Designing a nanobody against a Pseudomonas Rap1a-domain protein

How can one binder suit a surface that is partly oily and partly charged? This site on a Rap1a immunity protein domain-containing protein from Pseudomonas mixes nonpolar loop residues with acidic and basic side chains on nearby helices. A binder must cover the former without burying the latter unpaired.

Target: MIKRIGLIALVSLLSCGQALADGHNLLMACKMIGQKIPTDDYSAFESGLCIGLVQGVRQTLVAYADLLPKEQRICVSPAVNNKDSVRIVVNYLEAHPNQLYLPETTLAIQAHREAFFCK

Starting nanobody: QVKLQQSGGGLVQPGGSLRLSCAASESLSNIIFMGWYRQAPGNQRELVATINSKGSTFYADSVKGRFTISRDNAKNTVYLQMNNLEPGDTAVYYCNLFISVSSSSGADYWGQGTQVTVSS

Predicted complex (target, then binder):
Amino acid sequence: MIKRIGLIALVSLLSCGQALADGHNLLMACKMIGQKIPTDDYSAFESGLCIGLVQGVRQTLVAYADLLPKEQRICVSPAVNNKDSVRIVVNYLEAHPNQLYLPETTLAIQAHREAFFCK
Amino acid sequence: QVKLQQSGGGLVQPGGSLRLSCAASESLSNIIFMGWYRQAPGNQRELVATINSKGSTFYADSVKGRFTISRDNAKNTVYLQMNNLEPGDTAVYYCNLFISVSSSSGADYWGQGTQVTVSS
Repeated sequence: MIKRIGLIALVSLLSCGQALADGHNLLMACKMIGQKIPTDDYSAFESGLCIGLVQGVRQTLVAYADLLPKEQRICVSPAVNNKDSVRIVVNYLEAHPNQLYLPETTLAIQAHREAFFCK
Repeated sequence: QVKLQQSGGGLVQPGGSLRLSCAASESLSNIIFMGWYRQAPGNQRELVATINSKGSTFYADSVKGRFTISRDNAKNTVYLQMNNLEPGDTAVYYCNLFISVSSSSGADYWGQGTQVTVSS
């Protein structure tokens, strides 16, 4: 009984990203970019969410770098455009399929830190 | 000031291989990442491959499985091994180093560019 309740709560905690969009959602939305012109508002909406999330995470990490521990800061070259950033995030998600249950923002942050950490 | 010298381009037939090199003028312990970009006439520059200080790599979808980025820290050199080349790989290739300037910023350094031409 207690373990069953704890398992349900643990599964819900492990699935916290399903109450919030998770890595599966981020991967599907971001891989759609550059494929074809969406034929409905939902496909266009999902593409916009991908670009907006990726850029928003990047800009927030840069804007608040001084409030972050050194190892959590990112340094991103202006030569890396939005399309490149999306492809870098997709590459990270595809390399970590067992982490896709995590929230999409957590995974976007991890992807940026992996690619662009400051030394 | 860091200077980058590129070498290794040229003309090759489809299916052939080339290795691009990019040597930095000094030891670079503060590199955030190194990369290769390419630009074909009439197109925007595109990112081809990167490698960071931890050795993690990224490849554009169009080159994944055919191109390999690597680095030799002792020689301050980054390489791009290009196998199974296609006409679509024809471009000027630029190496790039992004170097830490402060705890939250960096600076880009670019090589002079190397022409790669894939044609029969």

All structures and effects on binding here are computed, not measured. Residues are numbered sequentially along each chain, without an antibody numbering scheme. Every replacement is in the binder, and each candidate is made from and compared with the incumbent, the best design so far.

1. What does S53I do in CDR2? Result: predicted binding is about the same, and the starting design stays. Serine only grazes target F117 and K119, whereas isoleucine packs against both. The added nonpolar contact brings no evident gain.

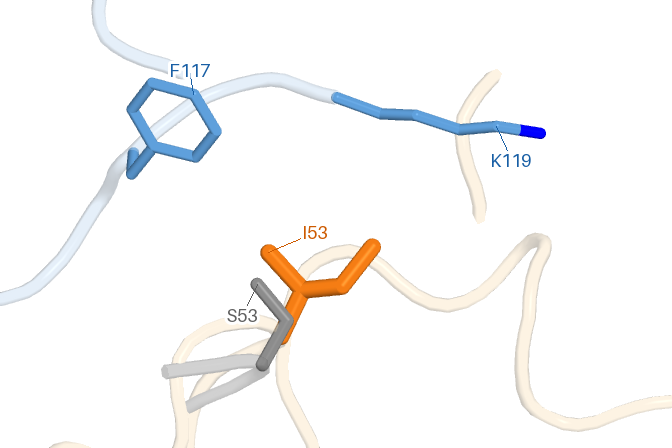
S53I beside target F117 and K119, with the old side chain gray, the new one orange and target residues blue. Throughout, dashed lines are the polar contacts of just the one model drawn; some don't hold up in repeat predictions, and the text doesn't count them.

2. How does F98I fare in CDR3? Result: it is predicted to impair binding severely and is dropped. F98 lies against target C75, V76 and S77, and the candidate has no reliable pose. Isoleucine is also hydrophobic, but probably cannot cover this stretch as a broad, flat ring does.

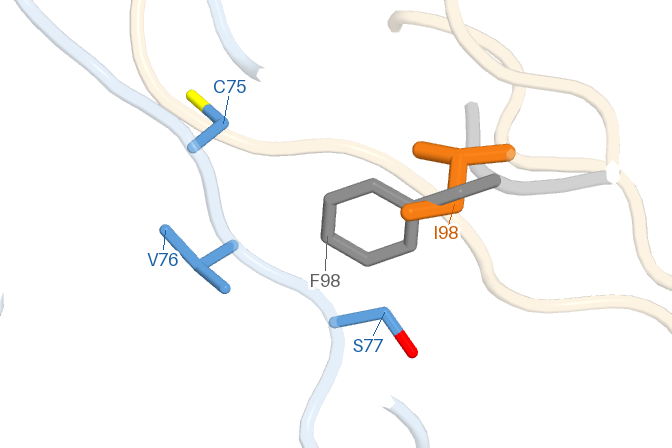
F98I on the incumbent's pose, with target C75, V76 and S77.

3. What follows from I31L/I32V/S56D/D108Y, spanning all three CDRs? Result: the set is predicted to impair binding greatly and is discarded. In the incumbent, I31 brushes target K119, I32 packs against C75, and S56 and D108 hydrogen-bond to target E114 and S77, respectively. Aspartate at 56 could repel E114, but with several changes and no dependable pose, the cause is unresolved.

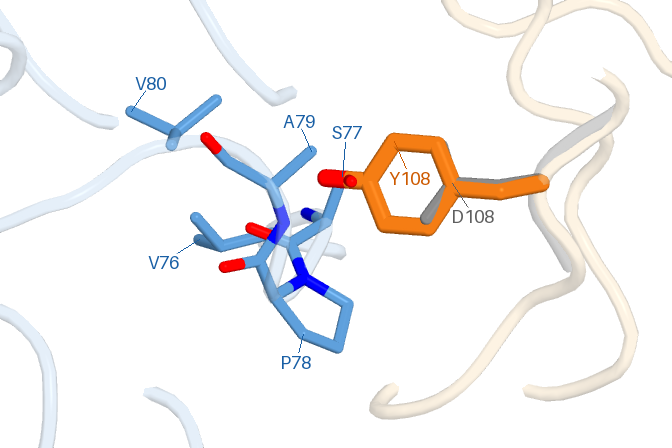
D108Y on the incumbent's pose, with target V76 through V80.

4. What happens with the CDR2 charge reversal K54D? Result: it is predicted to impair binding sharply, so lysine stays. K54 rests against target F117, and the candidate finds no convincing pose. Aspartate lacks lysine's long hydrocarbon stem and may also be repelled by target E114.

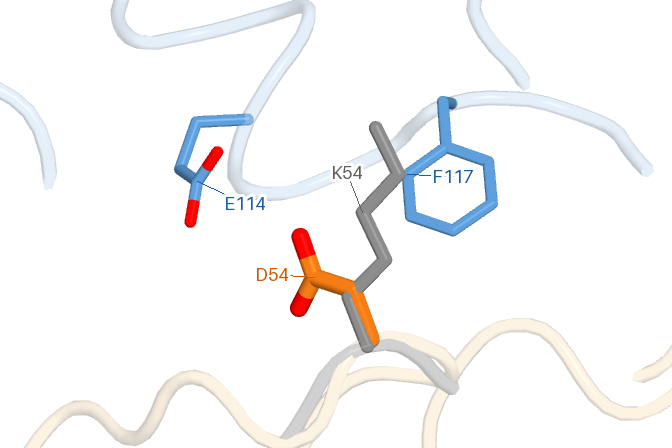
K54D on the incumbent's pose, with target E114 and F117.

5. What about K54R/S100N/G106R, in CDR2 and CDR3? Result: the trio is predicted to improve binding and becomes the incumbent. R54 keeps the packing on target F117, and N100, like serine, only skims target K119. R106 reaches target C75, where glycine had no steady contact, while binder K64 loses its hydrogen bond to target N91. The new packing may help, but no replacement is tested alone.

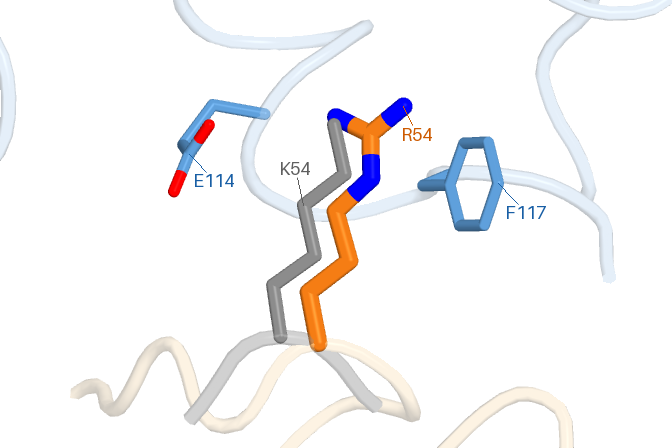
K54R with target E114 and F117.

6. Does S29D in CDR1 matter? Result: predicted binding hardly moves, and the incumbent stands. The backbone hydrogen bond from S29 to target K119 gives way to a glancing contact. That bond seems dispensable, and the aspartate forms no salt bridge with the lysine.

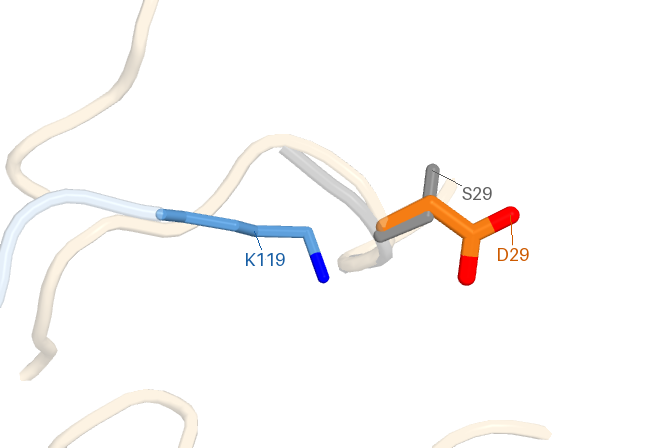
S29D with target K119.

7. How does N30Y/I32M/F58T/R106K, across the three CDRs, compare? Result: it is predicted to impair binding heavily and is set aside. Beforehand, N30 grazes target K119, I32 and R106 pack against target C75, and F58 covers target R87, I88 and N91. No trustworthy pose remains. Threonine offers much less surface than phenylalanine, though this candidate cannot separate the effects.

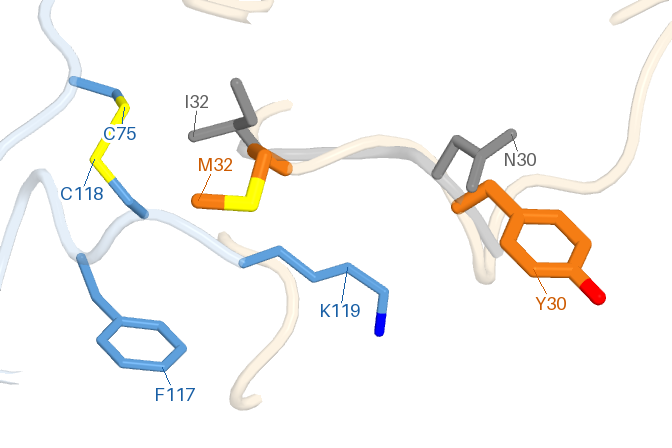
I32M and N30Y on the incumbent's pose, with target C75, F117, C118 and K119.

8. What does R54W do in CDR2? Result: it is predicted to impair binding severely, and arginine stays. R54 packs against target F117, while the tryptophan variant has no reliable pose. An aromatic partner for F117 sounds reasonable, but the preferences so far suggest a need for a long, flexible, positive side chain.

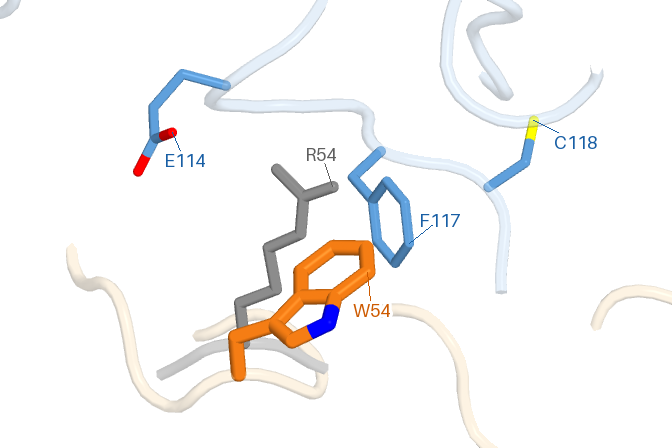
R54W on the incumbent's pose, with target E114, F117 and C118.

9. What comes of F33R/S53D/F58I in CDR1 and CDR2? Result: the combination is predicted to impair binding greatly and is dropped. In the incumbent, F33 contacts target S77, V80 and F116, S53 contacts target K119, and F58 lies along the target's R87 helix. The candidate cannot be placed with confidence. Putting charge against nonpolar residues and losing the ring at 58 are both plausible costs.

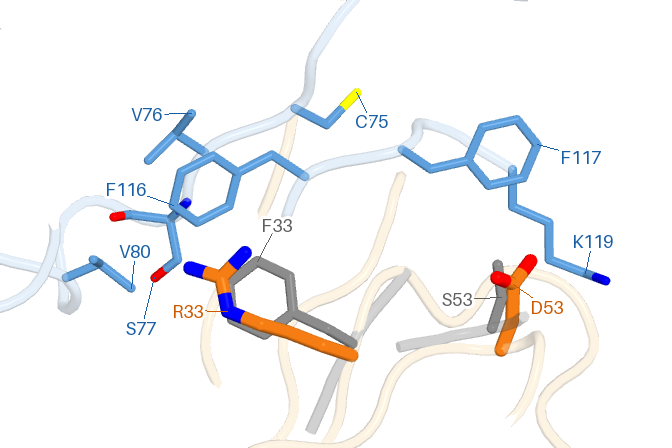
F33R and S53D on the incumbent's pose, with target C75, V76, S77, V80, F116, F117 and K119.

10. What does I32M in CDR1 do alone? Result: it is predicted to impair binding sharply, so isoleucine stays. I32 packs against target C75, and methionine leaves no dependable pose. Both are nonpolar, so isoleucine's compact, branched shape probably matters. This replacement alone could account for the outcome of candidate 7.

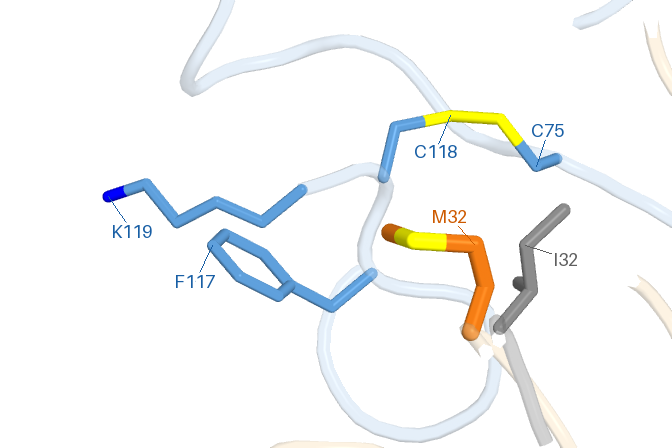
I32M with target C75, F117, C118 and K119.

11. And F33M, next door in CDR1? Result: it is predicted to improve binding and is carried forward. Phenylalanine touches target S77, V80 and F116, whereas methionine keeps only F116. Binder R45 also loses its hydrogen bond to the backbone of target A79. These losses do not explain the gain, although a flexible chain may fit more comfortably than a ring.

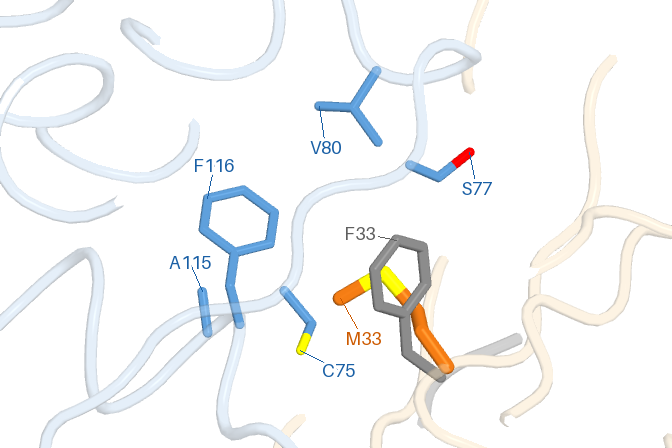
F33M with target C75, S77, V80, A115 and F116.

12. How does I31D/I32Q/R54F fare in CDR1 and CDR2? Result: it is predicted to impair binding heavily, and the incumbent holds. I31 only brushes target K119, but I32 and R54 pack against target C75 and F117. No convincing pose emerges. Positions 32 and 54 have each proved sensitive, so either could be responsible.

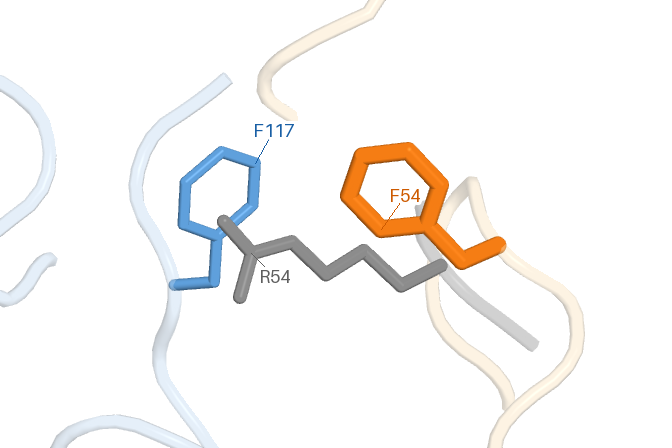
R54F on the incumbent's pose, with target F117.

13. What is the effect of N52T in CDR2? Result: this replacement is predicted to impair binding severely and is discarded. N52 hydrogen-bonds to the backbone of target E114 and A115, and the threonine variant lacks a reliable pose. A shorter side chain with one hydroxyl probably cannot reproduce the amide's reach and geometry.

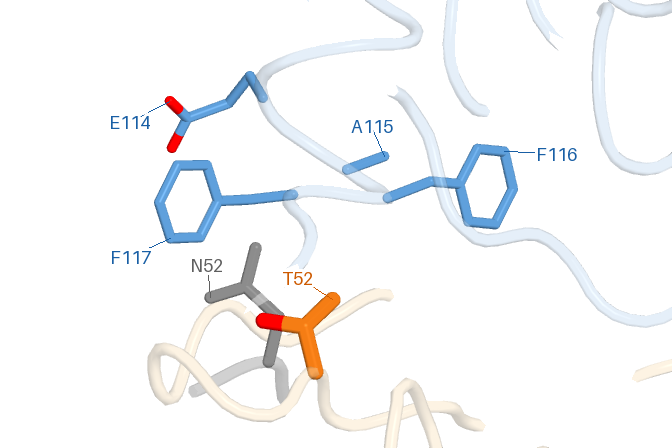
N52T with target E114, A115, F116 and F117.

14. What follows from S29D/I31V/S56T/S104K, across all three CDRs? Result: the set is predicted to improve binding and takes over as incumbent. T56 packs against target E114, where serine made a hydrogen bond. D29 gives up the backbone bond to target K119 and, like V31, merely grazes it. Position 104 still has no steady contact, and binder R106 leaves target C75. S29D was neutral earlier, which hints at the other replacements without singling one out.

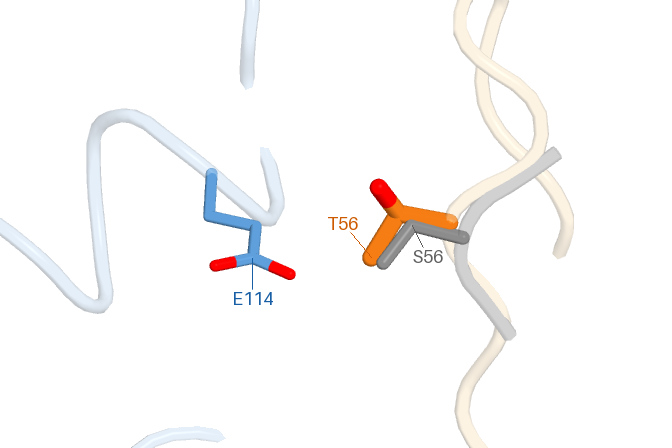
S56T with target E114.

15. Does S103E in CDR3 make a difference? Result: predicted binding is essentially unchanged, and serine stays. S103 has no steady contact in the incumbent, and glutamate just reaches target K70. The charges are complementary, but so light a touch probably contributes little.

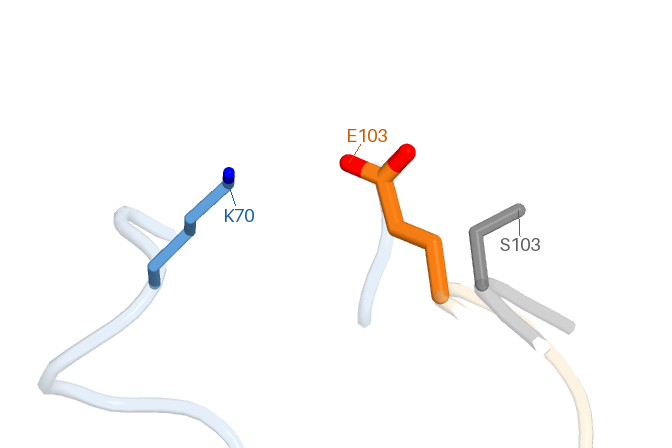
S103E with target K70.

16. What about I32P/R54N/F98L/D108N, spread over the CDRs? Result: it is predicted to impair binding greatly and is dropped. The original residues contact target C75, F117, the C75–S77 stretch and S77, respectively, and the candidate has no trustworthy pose. Three of these positions are already known to be sensitive in the predictions, so the loss cannot be assigned to one.

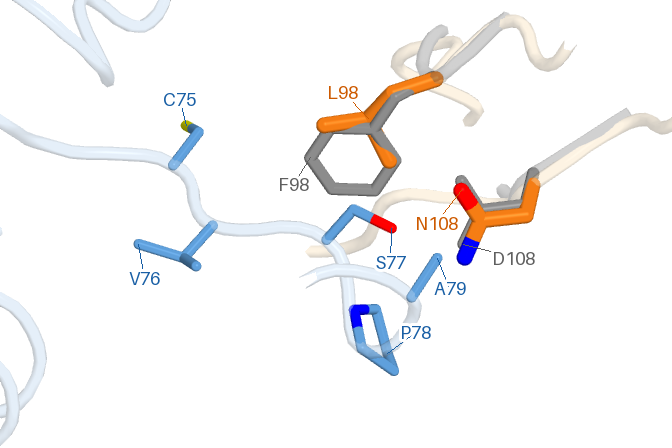
F98L and D108N on the incumbent's pose, with target C75 through A79.

17. How does V101L/S103E/D108S in CDR3 compare? Result: predicted binding stays about level, and the incumbent remains. Position 101 still has no steady contact, E103 forms a salt bridge with target K70, and S108 trades aspartate's hydrogen bond to target S77 for packing on P78. Binder F98 gains target P78 and R106 regains target C75, while binder D61 loses its hydrogen bond to target Q35. Gains and losses may cancel, or each may be minor.

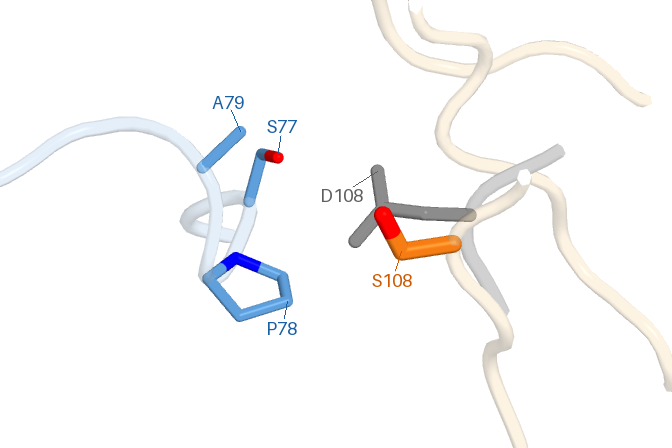
D108S with target S77, P78 and A79.

The best design is candidate 14, which carries S29D/I31V/F33M/K54R/S56T/S100N/S104K/G106R. It has a confidently modelled interface and is predicted to bind far better than the start.

Final nanobody: QVKLQQSGGGLVQPGGSLRLSCAASESLDNVIMMGWYRQAPGNQRELVATINSRGTTFYADSVKGRFTISRDNAKNTVYLQMNNLEPGDTAVYYCNLFINVSSKSRADYWGQGTQVTVSS

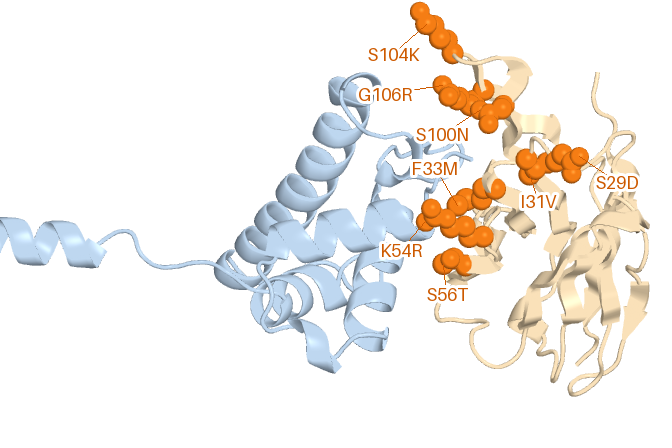
The final complex, with the target pale blue, the binder pale orange and side chains that differ from the start as orange spheres.

What does this target want from a binder? The predictions favor branched I32 against target C75, aromatic F98 across target C75–S77, the N52 amide on the backbone of target E114 and A115, and a long, positive side chain at 54 against target F117. At 33, they prefer methionine to phenylalanine beside target F116.

Binder F58 covers target R87, I88 and N91, though it is never replaced alone. The framework contributes in the model too, untested by replacement: Y37 and W110 pack on target A79, L47 meets target D84, D61 pairs with target R87, and K64 hydrogen-bonds to target N91.

The predictions leave some freedom at binder positions 29, 53 and 103, where added or lost contacts change little. They argue against aspartate or tryptophan at 54, and against treating similar side chains as interchangeable at 32, 52 and 98, where shape appears to matter as much as chemical class.